# Editing a minibinder against a Salegentibacter T9SS sorting domain protein

The target was the T9SS type A sorting domain-containing protein from Salegentibacter sp. BLCTC.

Target sequence, possibly a single domain of the protein: KSSLNVSLAPNPVNSGGTMELLTDFPEEELETMHLSIHNLNGGLIQQMKSNSKSTNITLPYNLEIGVYILKIETKSIYKSLKFIVK

Starting minibinder, 94 residues: MMSAWQKLAEVLRVAGNDSLSDEEALERLAEVFEKAGLKKRAEEAREALKTPEGRRKFREKWEKIKGRIIDDLAEHAQEYNDALADRIVAKYVQ

Computed backbone of the complex, before any changes:
Amino acid sequence: KSSLNVSLAPNPVNSGGTMELLTDFPEEELETMHLSIHNLNGGLIQQMKSNSKSTNITLPYNLEIGVYILKIETKSIYKSLKFIVK
Amino acid sequence: MMSAWQKLAEVLRVAGNDSLSDEEALERLAEVFEKAGLKKRAEEAREALKTPEGRRKFREKWEKIKGRIIDDLAEHAQEYNDALADRIVAKYVQ
Repeated sequence: KSSLNVSLAPNPVNSGGTMELLTDFPEEELETMHLSIHNLNGGLIQQMKSNSKSTNITLPYNLEIGVYILKIETKSIYKSLKFIVK
Repeated sequence: MMSAWQKLAEVLRVAGNDSLSDEEALERLAEVFEKAGLKKRAEEAREALKTPEGRRKFREKWEKIKGRIIDDLAEHAQEYNDALADRIVAKYVQ
């Protein structure tokens, strides 16, 4: 009940594909929501801001197949999710 | 020192890279297996490198295994944890 939920779909996702991030974060947290995608070595792939419970994230076309991390940061929330590029 | 997730990521990256020649792909797979501590797998790759037919067959095998790994990960897409990665490495990679 008190936990904040996120989901990311589709997973796996194709290179150049679009994922939808869904959150149940309160509006005051969404105002400052920052999203970033990293490879497992910490290298930044892309970043963006969003203020919505539903965010479309489109990946670069030439992204290598592998495991990646979506980091979700707000004023007081930090979450990370792994996803697969196929 | 590679985690299970790192092992999976490297296998997927190399086996899924269609732009590599068969020789390049096997050389990189052998390197991944060595880093992962999988000496028998690395030796299999090196043995396969000896002939063009061996290279092609080994690459086809690992492209197929890549597909199976992706399918298994898709079945568990809601939560990726270390236990899942350990099981998938044990099932397909070790």

None of these binders was made or assayed, and every structure and effect on binding is a prediction.

## p.Tyr80Phe

The first variant removed the hydroxyl from binder Tyr80, a loop residue that hydrogen-bonded to target Asn11 and lay against target Asn11, Lys82 and Ile84. The edit was predicted to be deleterious. The binder could no longer be placed reliably, which suggested that, in the starting sequence, the hydrogen bond helped hold this loop on the target. The starting sequence remained the working design.

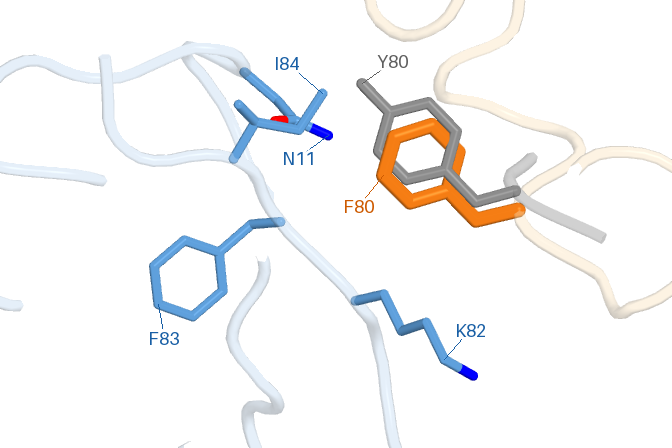
The p.Tyr80Phe site, with the old side chain in gray, the new one in orange, and target Asn11, Lys82, Phe83 and Ile84 in blue. In every panel, a dashed line is a polar contact in that particular model; the description keeps to bonds found in a majority of the models.

## p.Gln6Glu + p.Leu73Phe

Binder Gln6, in helix 1, grazed target Leu40, while binder Leu73, in the loop, rested on target Ile84. Making the first acidic and the second aromatic was predicted to be deleterious, and neither edit was kept. No dependable binding mode emerged. The ring may have fitted poorly, or the charge may have been unwelcome beside a leucine, but the two effects could not be separated.

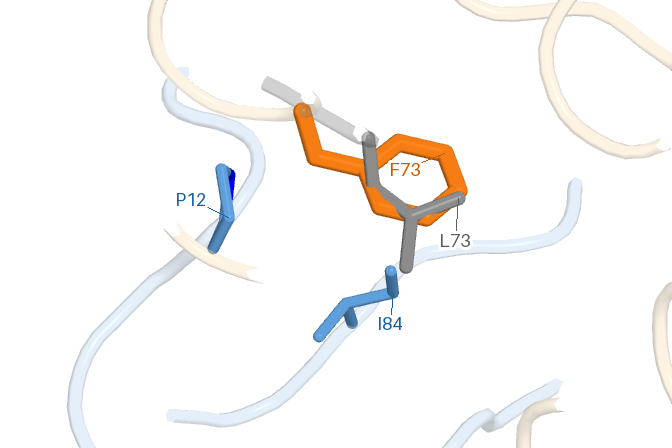
The p.Leu73Phe edit with target Pro12 and Ile84.

## p.Ile70Asn

In binder helix 4, Ile70 sat against target Pro12 and Lys86. Its replacement by asparagine was predicted to be strongly deleterious, leaving the complex poorly defined. A proline ring and the methylene stretch of a lysine both offer nonpolar surface, so an amide probably gave up hydrophobic contact while paying to shed its water.

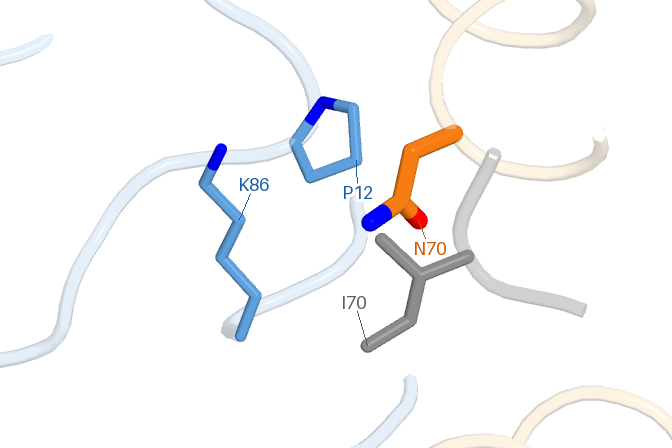
The p.Ile70Asn edit beside target Pro12 and Lys86.

## p.Leu12Trp

This variant put tryptophan at binder Leu12, a helix 1 residue in glancing contact with target Ile65 and Gly66. The predicted effect was strongly deleterious. There was no trustworthy arrangement from which to read new contacts, but the indole may have been too large for the space between helix and target. A lightly contacting residue does not necessarily have room to grow.

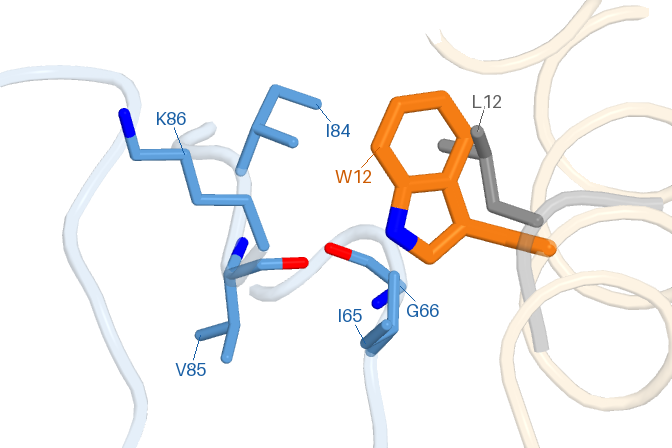
The p.Leu12Trp variant superposed on the working design's pose, with target Ile65, Gly66, Ile84, Val85 and Lys86.

## p.Leu12Val

The same binder leucine, at the edge of target Ile65 and Gly66, was next shortened to valine. This was predicted to be strongly deleterious, and the binder's position became uncertain. Hydrophobicity alone was apparently insufficient. Valine has less reach than leucine, and its beta branch is less comfortable in a helix, so either property could have mattered.

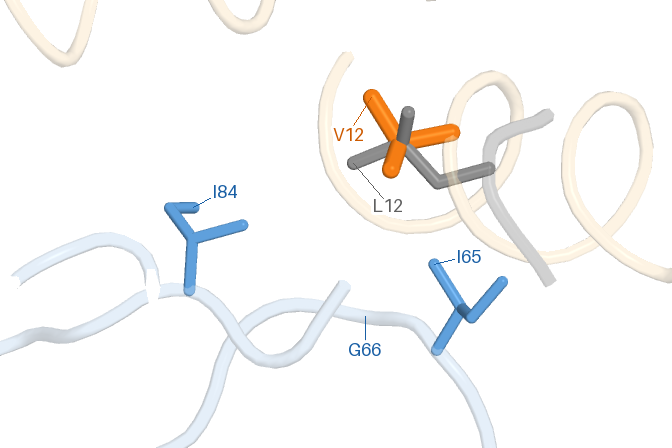
The p.Leu12Val edit with target Ile65, Gly66 and Ile84.

## p.Ala74Lys

Lysine replaced binder Ala74, a loop residue that lay against target Pro12. The prediction was strongly deleterious, with no well-defined complex. A plausible reading was that the loop passed too close to the target here to accept a long, flexible, charged side chain.

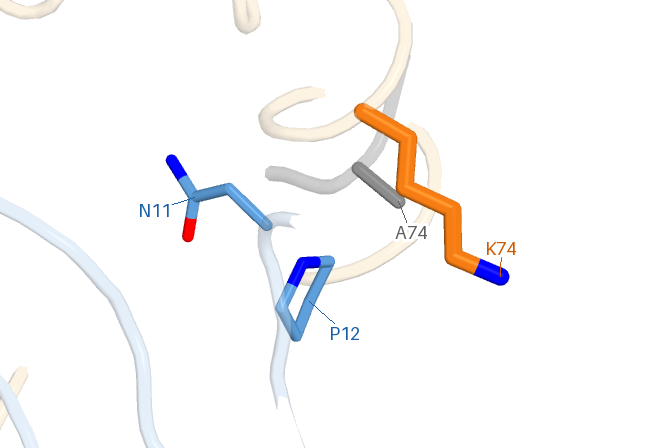
The p.Ala74Lys edit near target Asn11 and Pro12.

## p.Leu12Ala

Binder Leu12, with its marginal contacts to target Ile65 and Gly66, was cut back to alanine. The truncation was predicted to be strongly deleterious and left no reliable placement. Since alanine favors helices, poor helix propensity could not explain all the results at this position. More likely, leucine's size and shape supported the interface or the binder's own fold in a way its sparse target contacts did not reveal.

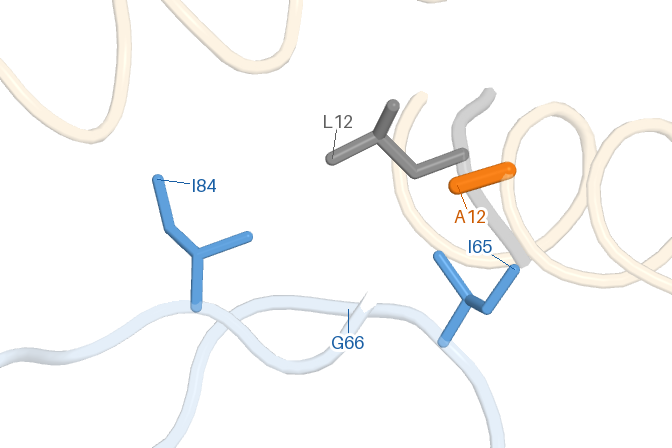
The p.Leu12Ala edit with target Ile65, Gly66 and Ile84.

## p.Ile70Leu

Binder Ile70, which met target Pro12 and Lys86 from helix 4, was exchanged for its isomer leucine. The exchange was predicted to be beneficial, and this variant became the working design. Leu70 kept the contact with target Lys86 but not the one with Pro12, so added contact did not explain the gain. Leucine may have suited the helix better while preserving the nonpolar character that asparagine lacked.

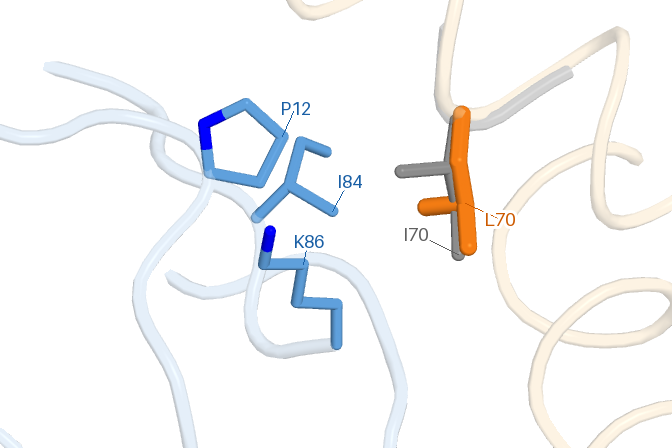
The p.Ile70Leu edit with target Pro12, Ile84 and Lys86.

## p.Glu79Asn

Glu79, in the binder's loop, had no persistent contact with the target. Changing it to asparagine was predicted to be neutral, and the edit was not carried forward. Asn79 found no steady partner either, suggesting that the negative charge here mattered little to the interface.

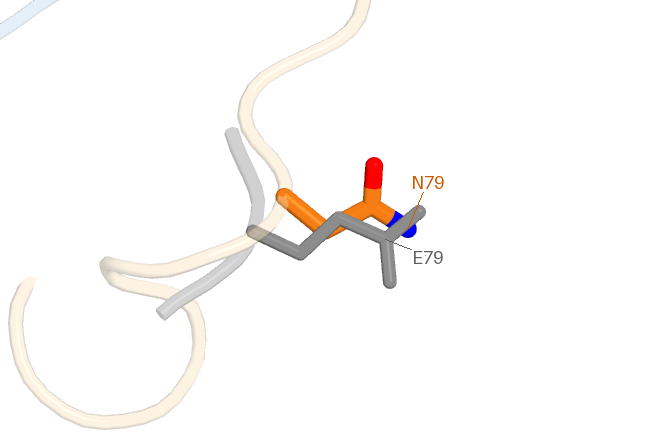
The p.Glu79Asn edit, with no target residue near enough to draw.

## p.Ala9Lys

Binder Ala9, which touched target Val67 from helix 1, was changed to lysine. A strongly deleterious effect was predicted, and the binder had no convincing position on the target. The helix probably approached this nonpolar surface too closely to make room for lysine or keep its charge solvated.

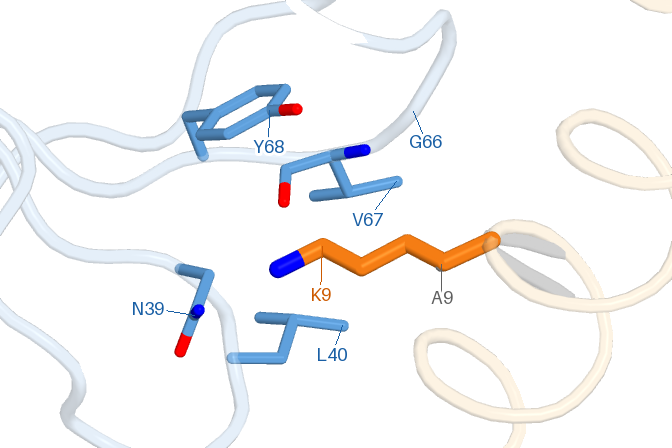
The p.Ala9Lys variant superposed on the working design's pose, with target Asn39, Leu40, Gly66, Val67 and Tyr68.

## p.Gln6Asn

Shortening binder Gln6 to asparagine kept an amide at the helix 1 position that brushed target Leu40. The predicted effect was neutral. Asn6 made the same faint contact, as would fit a peripheral position where the amide's reach was unimportant. The working design retained glutamine.

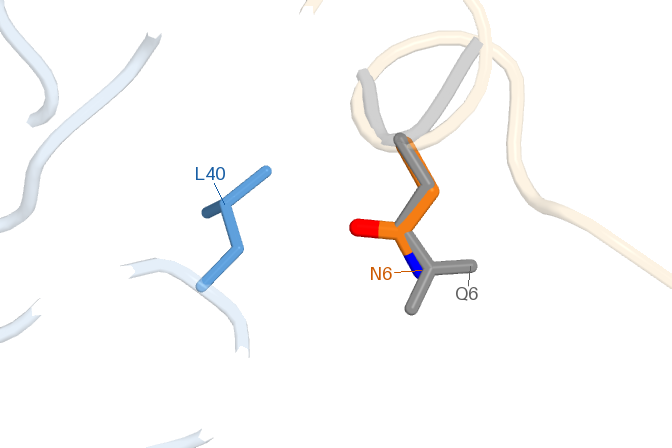
The p.Gln6Asn edit beside target Leu40.

## p.Lys66Arg + p.Ala74Pro

Binder Lys66, in helix 4, had no lasting target contact, whereas binder Ala74, in the loop, leaned on target Pro12. Substituting arginine and proline, respectively, was predicted to be beneficial, and both joined Leu70 in the working design.

Arg66 just reached target Ile65 and Lys86. At Pro74, a backbone hydrogen bond to target Asn11 took the place of the Pro12 contact, while binder Ala77 lost its own backbone hydrogen bond to that asparagine. New packing appeared between binder Ala9 and target Gly66, binder Leu12 and target Ile84, and binder Leu70 and target Pro12. Proline is compact and restricts the backbone, so it may have settled the loop where lysine could not. Neither edit was tried alone, however, and the gain belonged to the pair.

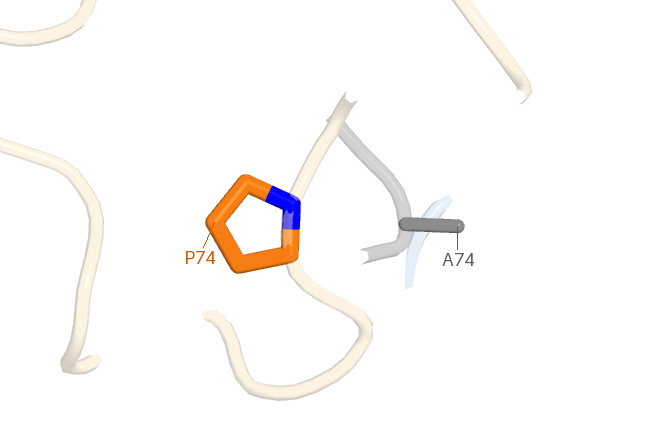
The p.Ala74Pro edit, with the previous binder superposed on the new pose and no target residue near enough to draw.

## p.Arg41Lys

Lysine was substituted for Arg41, in binder helix 3, which did not consistently touch the target. This was predicted to be neutral and was not kept. Lys41 also stayed off the interface, and the conserved charge presumably made it an easy substitute. The contact between binder Ala9 and target Gly66 dropped out at no evident cost.

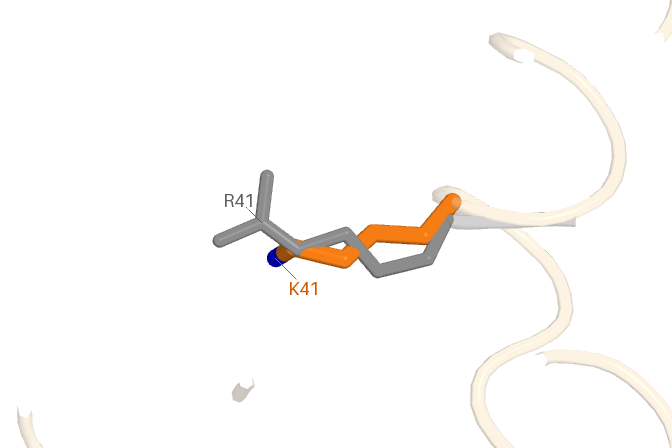
The p.Arg41Lys edit, with no target residue within drawing range.

## p.Leu8Glu

Binder Leu8, a helix 1 residue that only skimmed target Ile84, became glutamate. The edit was predicted to be strongly deleterious, and no credible docking arrangement remained. Losing so slight a contact hardly explained the size of the effect. The carboxylate may have been forced into nonpolar surroundings, either at the interface or within the binder.

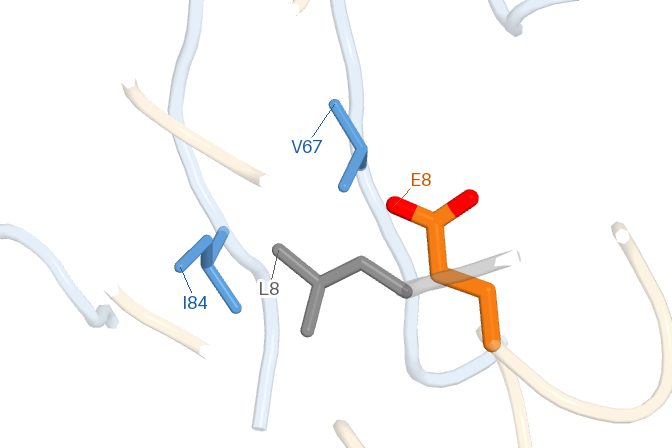
The p.Leu8Glu edit with target Val67 and Ile84.

## p.Tyr80Phe

The hydroxyl of binder Tyr80 was removed again, now in a working design carrying Arg66, Leu70 and Pro74. Here the loop tyrosine hydrogen-bonded to target Asn11 and contacted target Asn11, Lys82, Phe83 and Ile84. The edit was predicted to be strongly beneficial and was carried forward.

Phe80 retained only the contact with target Ile84. Elsewhere, binder Trp5 gained packing against target Leu40 and binder Leu73 against target Pro12, while binder Ala77 lost its packing against target Asn11. Because the same edit had been deleterious in the starting sequence, its predicted effect depended on one or more of the intervening edits. Perhaps the loop, now tied to target Asn11 through the Pro74 backbone, could spare the hydroxyl, and the nonpolar ring let the binder settle better.

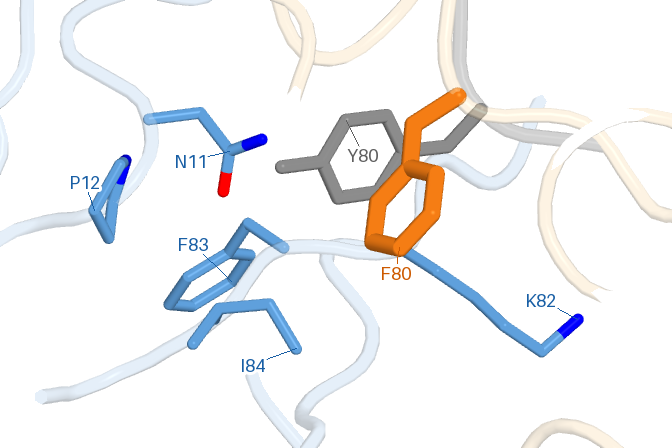
The p.Tyr80Phe edit with target Asn11, Pro12, Lys82, Phe83 and Ile84.

## p.Arg13Ser

Binder Arg13, in helix 1, lay along target Ile65. Trimming it to serine was predicted to be neutral. Ser13 made only a faint contact with that isoleucine, so neither the long side chain nor its charge seemed essential. Arginine stayed in the working design.

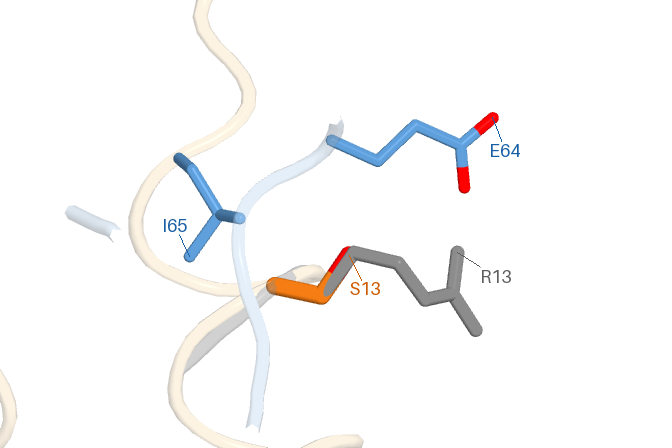
The p.Arg13Ser edit beside target Glu64 and Ile65.

## p.Leu12Arg

Arginine was introduced at binder Leu12, which by now rested against target Ile84. The variant was predicted to be strongly deleterious and could not be positioned with any certainty. A long, charged side chain was probably a poor match for the isoleucine surface. Together with tryptophan, valine and alanine, it pointed to a need for both leucine's shape and its hydrophobicity.

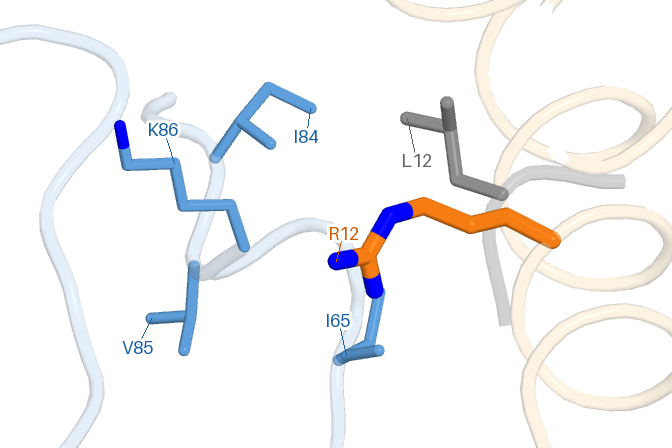
The p.Leu12Arg variant superposed on the working design's pose, with target Ile65, Ile84, Val85 and Lys86.

## p.Ala9Thr

Threonine replaced binder Ala9, which sat against target Gly66 and Val67. The prediction was neutral, and the working design kept alanine. Thr9 still contacted target Gly66 and hydrogen-bonded to the backbone of target Val67. Binder Arg13 also gained packing and a salt bridge with target Glu64, plus a hydrogen bond to the backbone of target Ile65. These polar interactions may only have repaid the cost of desolvation. Unlike lysine, threonine appeared small enough to fit.

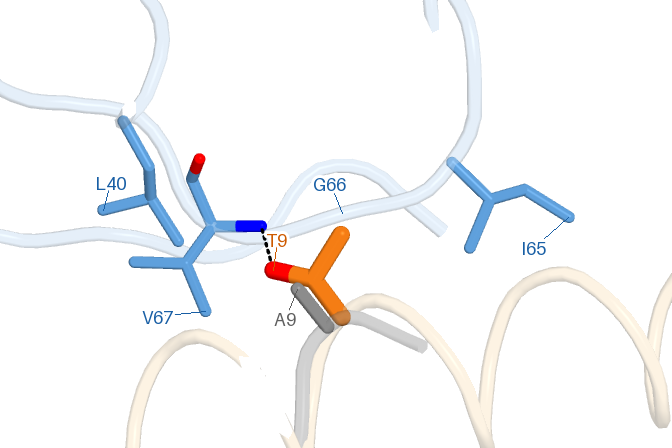
The p.Ala9Thr edit with target Leu40, Ile65, Gly66 and Val67.

## The design with p.Lys66Arg + p.Ile70Leu + p.Ala74Pro + p.Tyr80Phe

The best design carried these four edits, which together were predicted to be strongly beneficial relative to the start. Its interface was modelled with confidence.

Final sequence: MMSAWQKLAEVLRVAGNDSLSDEEALERLAEVFEKAGLKKRAEEAREALKTPEGRRKFREKWEKIRGRILDDLPEHAQEFNDALADRIVAKYVQ

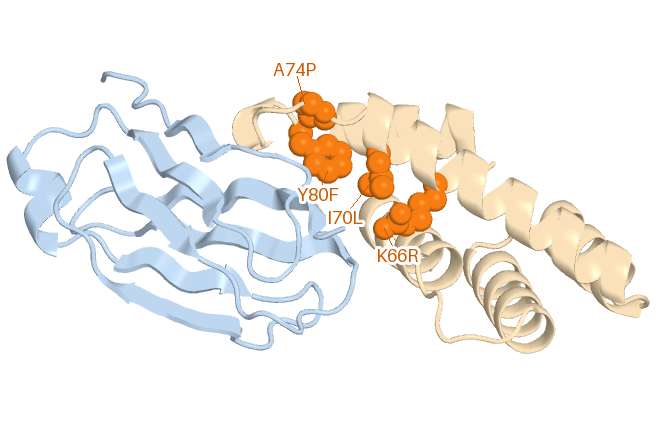
The whole final complex, with the target in pale blue, the binder in pale orange, and side chains that differ from the start as orange spheres.

In this model, binder helix 1 formed one part of the interface, with Trp5 on target Leu40, Val67 and Lys82, Ala9 on target Gly66 and Val67, Leu12 on target Ile84, and Arg13 on target Ile65. Helix 4 and the following loop formed the other, with binder Leu70 on target Pro12 and Lys86, Leu73 on target Pro12 and Ile84, and Phe80 also on target Ile84.

The loop also ran along the target segment from Val6 to Asn11. The backbones of binder Pro74 and Glu75 hydrogen-bonded to target Asn11, binder His76 contacted target Ala9, and binder Ala77 paired backbone to backbone with target Leu8. Binder Gln78 lay against target Val6, Ser7 and Leu81 and hydrogen-bonded to target Ser7 and the target Leu8 backbone. Binder Trp5 and residues 75 to 78 were never edited, so their importance was inferred from contacts alone.

Overall, the predictions favored a binder that covered target Val67, Ile84 and Pro12 with closely fitted nonpolar side chains and offered backbone hydrogen bonds to target Leu8 and Asn11. On the binder, that meant leucine at 8, 12 and 70, a small residue such as alanine or threonine at 9, and Arg66 together with Pro74. Leucine was retained at 73, although its only alternative came in a double edit. Phenylalanine was favored at 80 only with the other retained edits present. Positions 13, 41 and 79 tolerated the substitutions tried, as position 6 did asparagine. The predictions argued against the charged residues tried at 8, 9, 12 and 74, a polar amide at 70, and either enlarging or shrinking Leu12.